Client: Which surface of the target, replication factor A protein 3 from Mucoromycotina, does this 84-residue minibinder cover?
Target: MEKPTPRINSGLRQKYIDKTVRLTGKVVSFTGESALVESSDGGQIIIKTNRDTTWGTSYVELIGRVEKDFTFTEFSSINLGENIDLKLVDKVVEYGQKYPDLFE
Starting binder: MSKKEEEFLEELTAFLMKVFKENGIKVKEKRLKRVINVGAKLLGDEPLAFIMFVLLTHGLEKPSKKVLKEVKKYAKKYEKILKQ

Backbone model:
């Protein structure tokens, strides 16, 4: 049975080591091979970017794997634009943990 | 975002304003639109989860059976719009 990809923030990385997850955040910096993204709980995460990644907006949603060193390997991304309330994003993460059958 | 999607989100906004009023939940329309915008961007491919997220963020955890029936209708309509 295929399960939806869970949505996490920086604080949930321990729970999802070696798992494929969704991560929404604000791009802090980008150097082509890596990036720093502020997740919805305010924690900053080092992203190992996909070779073809180009982020055209300040806010992105990433699908990728949480590594044992708490970095995040990106598989794909979606541009979310400039008008994202990260506190509301963190509510999506919270409700995904509280109501997994509805949001996962 | 397409014109049909914009029209749908306005219809959804009006419906949810009515639902919140009927449930004694005081909501400003601008704030509701902000929550709907975030929900559409993050949960739009899961329309039922999207609308339930909007209800939950405003404290409506146990909507009536009538409200749930309407929410499911809006979710199906959004799903059809997204398939275009």
């Amino acid at each position: 049975m295929e399960k939806p990809t869970p949505r996490i923030n920086s604080g949930l990385r321990q729970k999802y080591i070696d798992k494929t997850v969704r991560l929404t955040g604000k791009v802090v910096s980008f150097t082509g091979e890596s990036a720093l993204v502020e997740s919805s709980d305010g924690g900053q995460i080092i992203i190992k970017t996909n070779r073809d990644t180009t982020w055209g907006t300040s806010y992105v949603e990433l699908i990728g794997r949480v590594e044992k060193d708490f970095t995040f390997t990106e598989f794909s991304s979606i541009n979310l634009g400039e008008n994202i309330d990260l506190k509301l994003v963190d509510k999506v993460v919270e409700y995904g943990q509280k109501y997994p059958d509805l949001f996962e | 975002m397409s014109k049909k999607e914009e029209e749908f989100l306005e219809e959804l906004t009006a419906f949810l304003m009515k639902v919140f009023k009927e449930n004694g939940i005081k909501v400003k329309e601008k704030r509701l639109k902000r929550v709907i915008n975030v929900g559409a961007k993050l949960l739009g491919d899961e329309p039922l989860a999207f609308i339930m997220f909007v209800l939950l963020t405003h404290g409506l955890e146990k909507p009536s059976k009538k409200v749930l029936k309407e929410v499911k209708k809006y979710a199906k309509k959004y799903e059809k719009i997204l398939k275009q």

Consultant: Mostly a hydrophobic helical face formed by the target's L88, V89, V92, Y95, L102 and F103, with R7 and L80 at its edge. The binder lays its second and third helices against it. Every structure and outcome here is computed, and none is measured.

Client: What does E46N do? The binder's loop residue E46 forms a salt bridge with target R7.

Consultant: It gives a far better predicted binder and becomes the baseline. N46 hydrogen-bonds to the backbone of target L102. Binder D45 loses its salt bridge to target R22, but binder R34 pairs with target D85, and binder N37 bonds to the target's N83 backbone. Removing a negative charge near the target's acidic C-terminus may let the binder settle better.

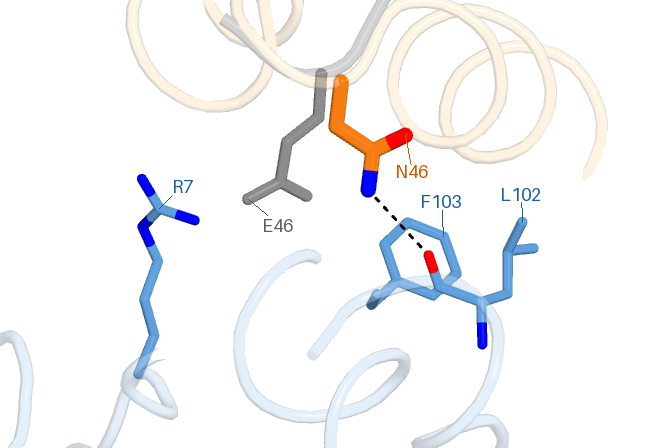
E46N beside target R7, L102 and F103, with the old side chain gray, the new one orange and target residues blue. In every panel, a dashed line is a polar contact in that particular model; the text follows the consensus of the predictions, so the two can differ.

Client: And L56N? In helix 3, L56 lies against target Y95, Y99 and F103 and makes a backbone hydrogen bond to Y95.

Consultant: That is a large predicted loss. N56 retains only the packing against Y95, and the binder's new links to target D85 and N83 disappear. A short polar side chain probably cannot fill this aromatic pocket.

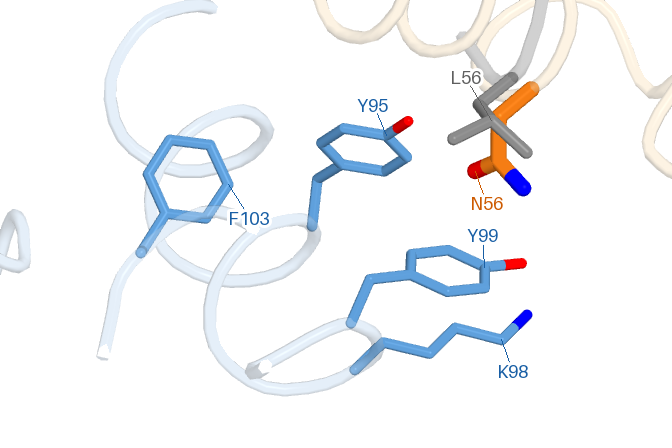
L56N with target Y95, K98, Y99 and F103.

Client: What about R34K/M52P? R34 in helix 2 pairs with target D85, and M52 in helix 3 rests on target L102.

Consultant: The variant ranks far lower. Both contacts survive, but helix 2 loses others with target R7, N83 and V89. Proline disrupts helices, making it the likelier culprit, though neither mutation appears alone.

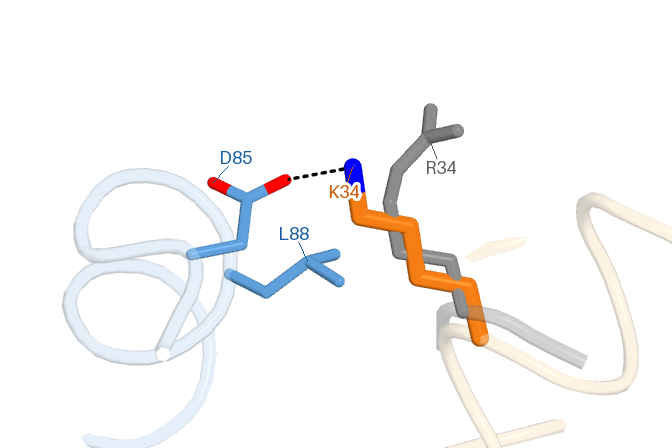
R34K with target D85 and L88.

Client: How does N46K/L56M fare? N46 bonds to the target's L102 backbone, and L56 sits among its aromatic rings.

Consultant: It is predicted to improve binding, so both mutations enter the baseline. K46 lies against target E104 and bonds to its backbone, while M56 preserves the leucine's contacts. Lysine plausibly suits the acidic chain end, and flexible methionine the rings, but their contributions cannot be separated.

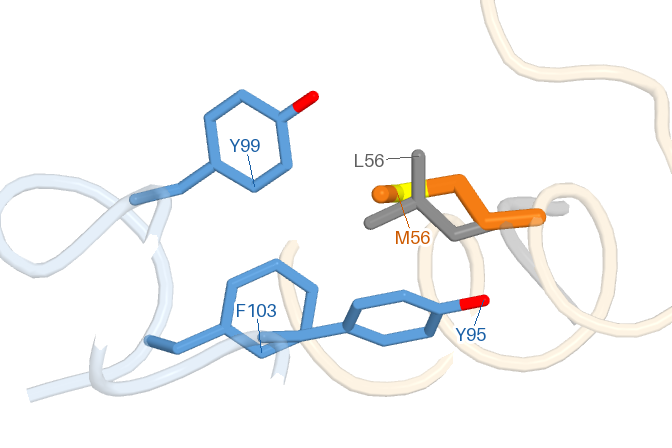
L56M with target Y95, Y99 and F103.

Client: What happens with A49M? In helix 3, A49 nestles against target L102 and F103.

Consultant: The result is a much poorer predicted binder. M49 touches the same residues, but the binder's L48 and M52 both lose target L102. The extra bulk seems to crowd its neighbors off the surface.

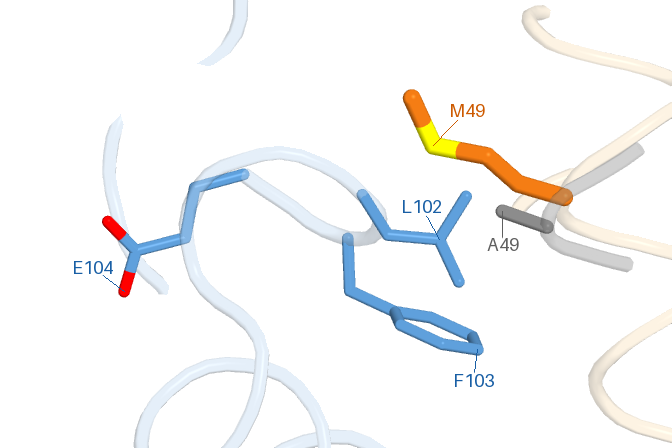
A49M with target L102, F103 and E104.

Client: And L43Q/E61D? L43 in helix 2 contacts target V92 and F103, while the binder's loop residue E61 only grazes target Y99.

Consultant: Together they are predicted to impair binding. Q43 stays against V92 and F103, D61 has no lasting contact, and binder K41 and A49 lose target I84 and L102, respectively. Burying a polar amide may be the cost, though E61D could contribute.

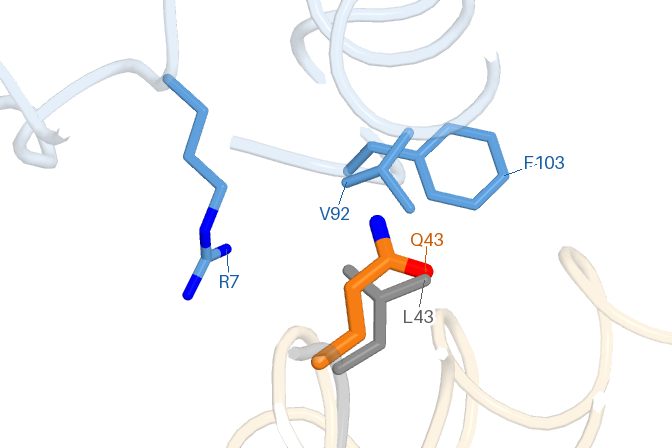
L43Q with target R7, V92 and F103.

Client: What of L82K? L82, in the binder's helix 4, has no consistent contact with the target.

Consultant: Predicted binding is essentially unchanged, and the baseline stays. K82 is also clear of the target, which probably explains the indifference, although binder K41 loses target I84 and binder M56 loses its hydrogen bond.

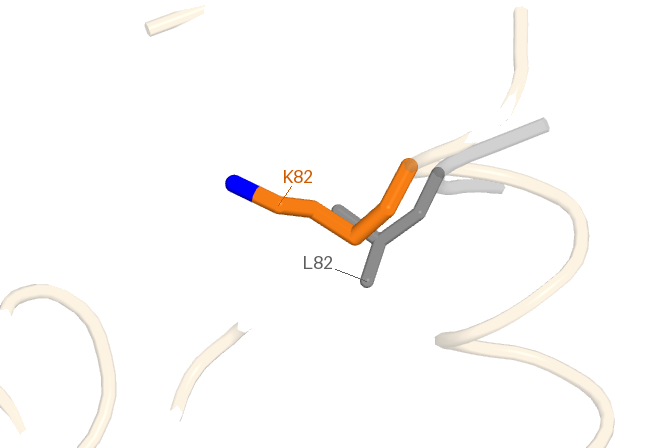
L82K, with no target residue close enough to be drawn.

Client: How about L42F? In helix 2, L42 touches target R7, V89 and V92, and its backbone bonds to R7.

Consultant: It ranks about level and is not kept. The ring adds contacts with target T24, L80 and I84, but binder V38 loses target V89, and binder K41 and M56 lose hydrogen bonds. There appears to be room for bulk, at an offsetting price.

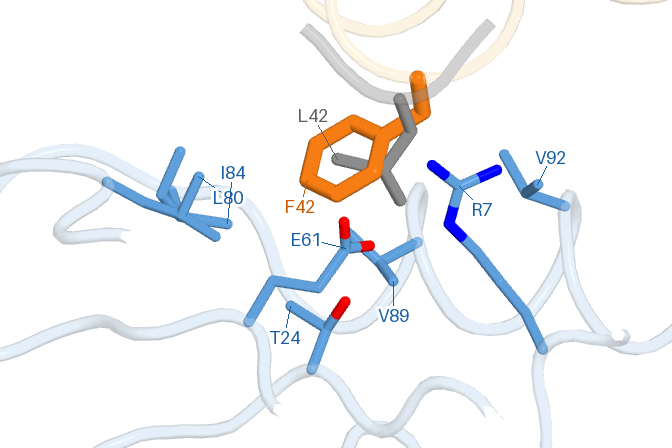
L42F with target R7, T24, L80, I84, V89 and V92.

Client: And K41T? K41, in helix 2, bonds to the target's L80 backbone and leans on its I84.

Consultant: There is no clear predicted gain or loss, so lysine stays. T41 merely brushes those residues, and binder T57 loses target Y95. The lysine's hydrogen bond looks dispensable.

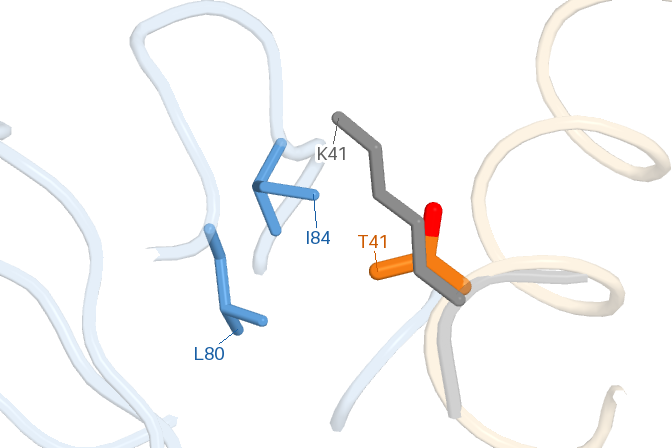
K41T with target L80 and I84.

Client: What does K41L/L43F/M56Q do? K41 contacts target L80 and I84, L43 covers target V92 and F103, and M56 fills the aromatic pocket.

Consultant: It ranks far lower. The binder cannot be placed reliably, so there are no contacts to interpret. Polar Q56 recalls L56N, and F43 might overcrowd its site, but no single mutation can be blamed.

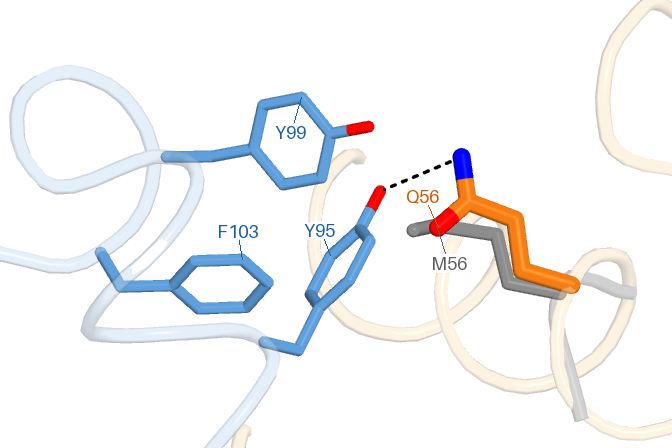
M56Q with target Y95, Y99 and F103.

Client: What about V38Y/L42E? V38 in helix 2 rests on target L88 and V89, and L42 on target R7, V89 and V92.

Consultant: Predicted binding hardly changes, and neither is kept. Y38 reaches target V92 as well. E42 keeps the backbone bond and forms a salt bridge with R7, but sits near the target's own E61, while binder K41 loses L80 and I84. Attraction and repulsion may roughly cancel.

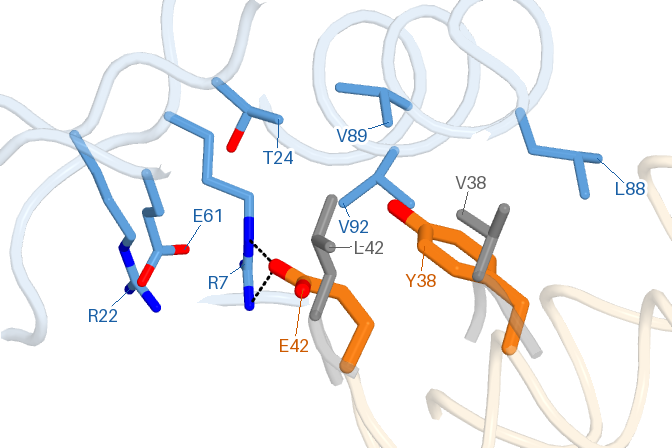
V38Y/L42E with target R7, E61, L88, V89 and V92.

Client: And V38Q/L42R/M56W? V38 and L42 cover target L88, V89 and V92 between them, and M56 meets target Y95, Y99 and F103.

Consultant: A large predicted loss follows, with no trustworthy placement of the binder. Glutamine on a hydrophobic patch, arginine near target R7 and an oversized tryptophan are all plausible causes.

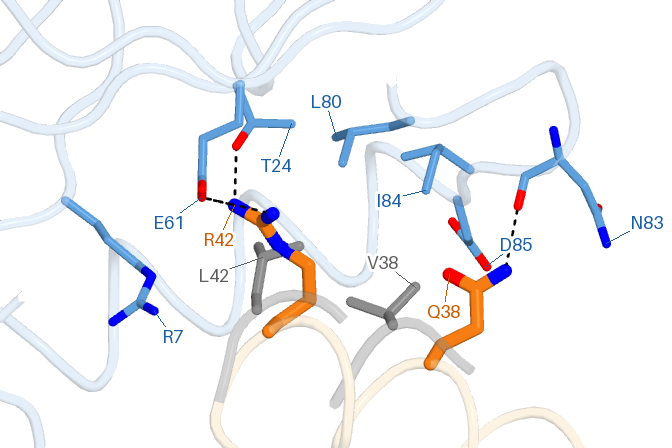
V38Q/L42R with target R7, T24, E61, L80, I84 and D85.

Client: How does V38R/L42I/K46R compare? V38 and L42 have those same partners, and K46 holds target E104.

Consultant: It is a poorer predicted binder. R38 leaves target L88 and V89 to pair with D85. I42 keeps the backbone bond and picks up target L88, while R46 bonds to the target's F103 backbone but approaches the positive R7. Lost packing or charge repulsion could be responsible.

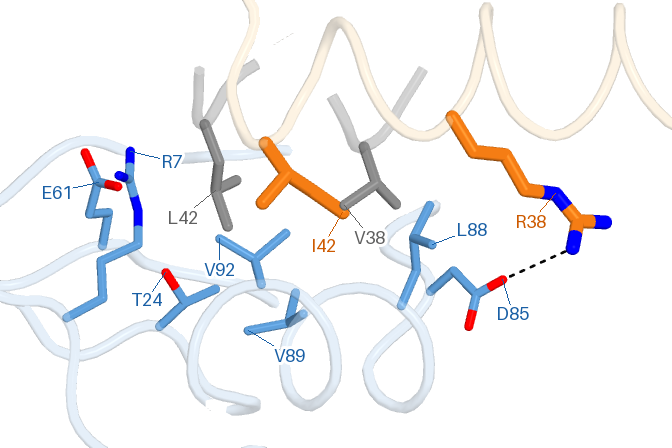
V38R/L42I with target R7, D85, L88, V89 and V92.

Client: What happens with T57F? In helix 3, T57 sits against target K91 and Y95.

Consultant: This mutation is predicted to impair binding. F57 contacts target L88 and K91 but gives up Y95, while binder V38 and L42 lose packing against target V89 and R7, respectively. The ring may be large enough to shift the binder.

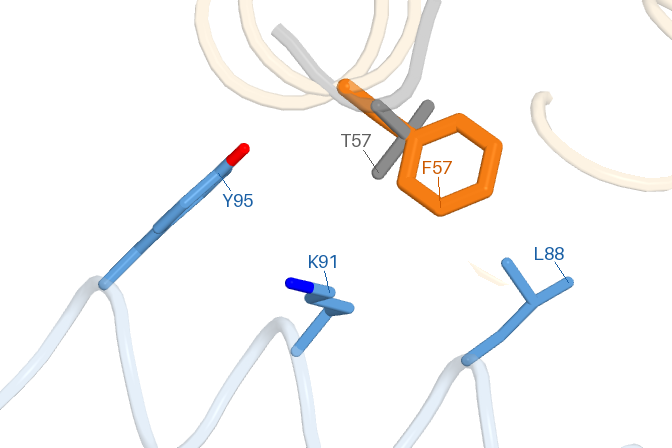
T57F with target L88, K91 and Y95.

Client: And V35A/K41T/K77E? In helix 2, V35 touches target L88, and K41 meets target L80 and I84. K77 in helix 4 has no steady partner on the target.

Consultant: This variant ranks higher, and all its mutations join the baseline. A35 only skims L88, T41 now sits against L80 and I84, and E77 stays clear of the target. Binder L42 gains target T24, and binder T57 gains L88. Smaller side chains may allow a closer fit, but K41T alone was neutral, so the gain seems to need at least one of the others.

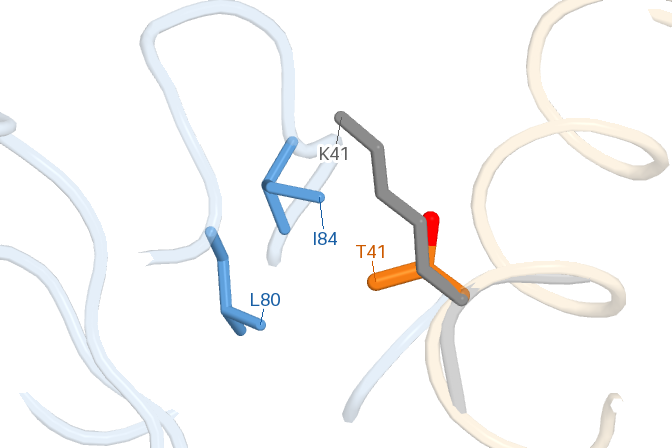
K41T with target L80 and I84.

Client: What about L42F/T57V? L42 now touches target R7, T24, V89 and V92, and T57 touches target L88, K91 and Y95.

Consultant: The ranking is much the same, so the baseline stands. F42 adds target L80, but binder T41 loses L80 and I84, suggesting competition for space. V57 keeps threonine's contacts, presumably because the two are similar in shape.

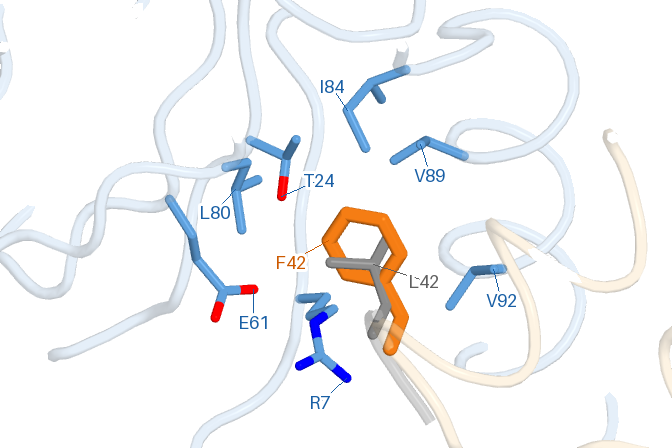
L42F with target R7, T24, L80, I84, V89 and V92.

Client: And L42M/E61R? L42 has the partners just named, and binder E61 is only just within reach of target Y99.

Consultant: Predicted binding stays about the same, and neither is adopted. M42 reproduces leucine's contacts, and R61 hydrogen-bonds to Y99. A bond at the rim, competing with water, may be worth little.

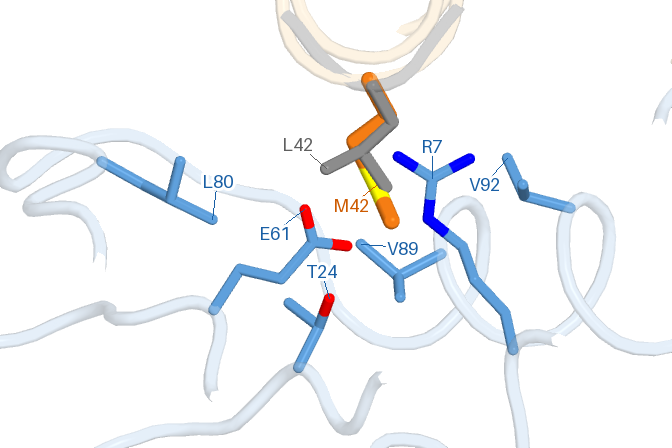
L42M with target R7, T24, L80, V89 and V92.

Client: Which design comes out best overall?

Consultant: The one carrying V35A/K41T/E46K/L56M/K77E relative to the start. It is a far better predicted binder, with a confidently modelled interface.
Final binder: MSKKEEEFLEELTAFLMKVFKENGIKVKEKRLKRAINVGATLLGDKPLAFIMFVLMTHGLEKPSKKVLKEVKKYAKEYEKILKQ

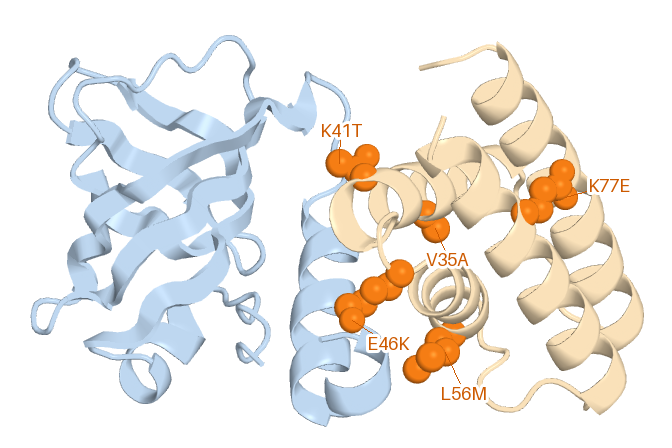
The final complex, with the target pale blue, the binder pale orange and side chains that differ from the start as orange spheres.

Client: So what does this target want from a binder?

Consultant: The predictions favor close hydrophobic packing. Binder V38, L42 and L43 cover target L88, V89, V92 and F103, while L48, A49 and M52 gather around target L102. Binder F53, never varied, spans the target's L88, K91, V92, Y95 and F103. Position 56 suits leucine or methionine against the aromatic rings, 49 favors small alanine, and 57 suits threonine or valine. Position 42 is more forgiving, accepting phenylalanine, methionine or, alongside Y38, glutamate.

At the rim, the predictions favor asparagine or lysine at binder position 46 over glutamate, near the target's acidic end. Binder R34 pairs with target D85, and binder N37 bonds to the target's N83 backbone.

They disfavor bulk at binder positions 49 and 57 and a short polar residue at 56. Less certainly, since these come in combinations, they argue against proline in helix 3, glutamine at 43 and arginine close to target R7.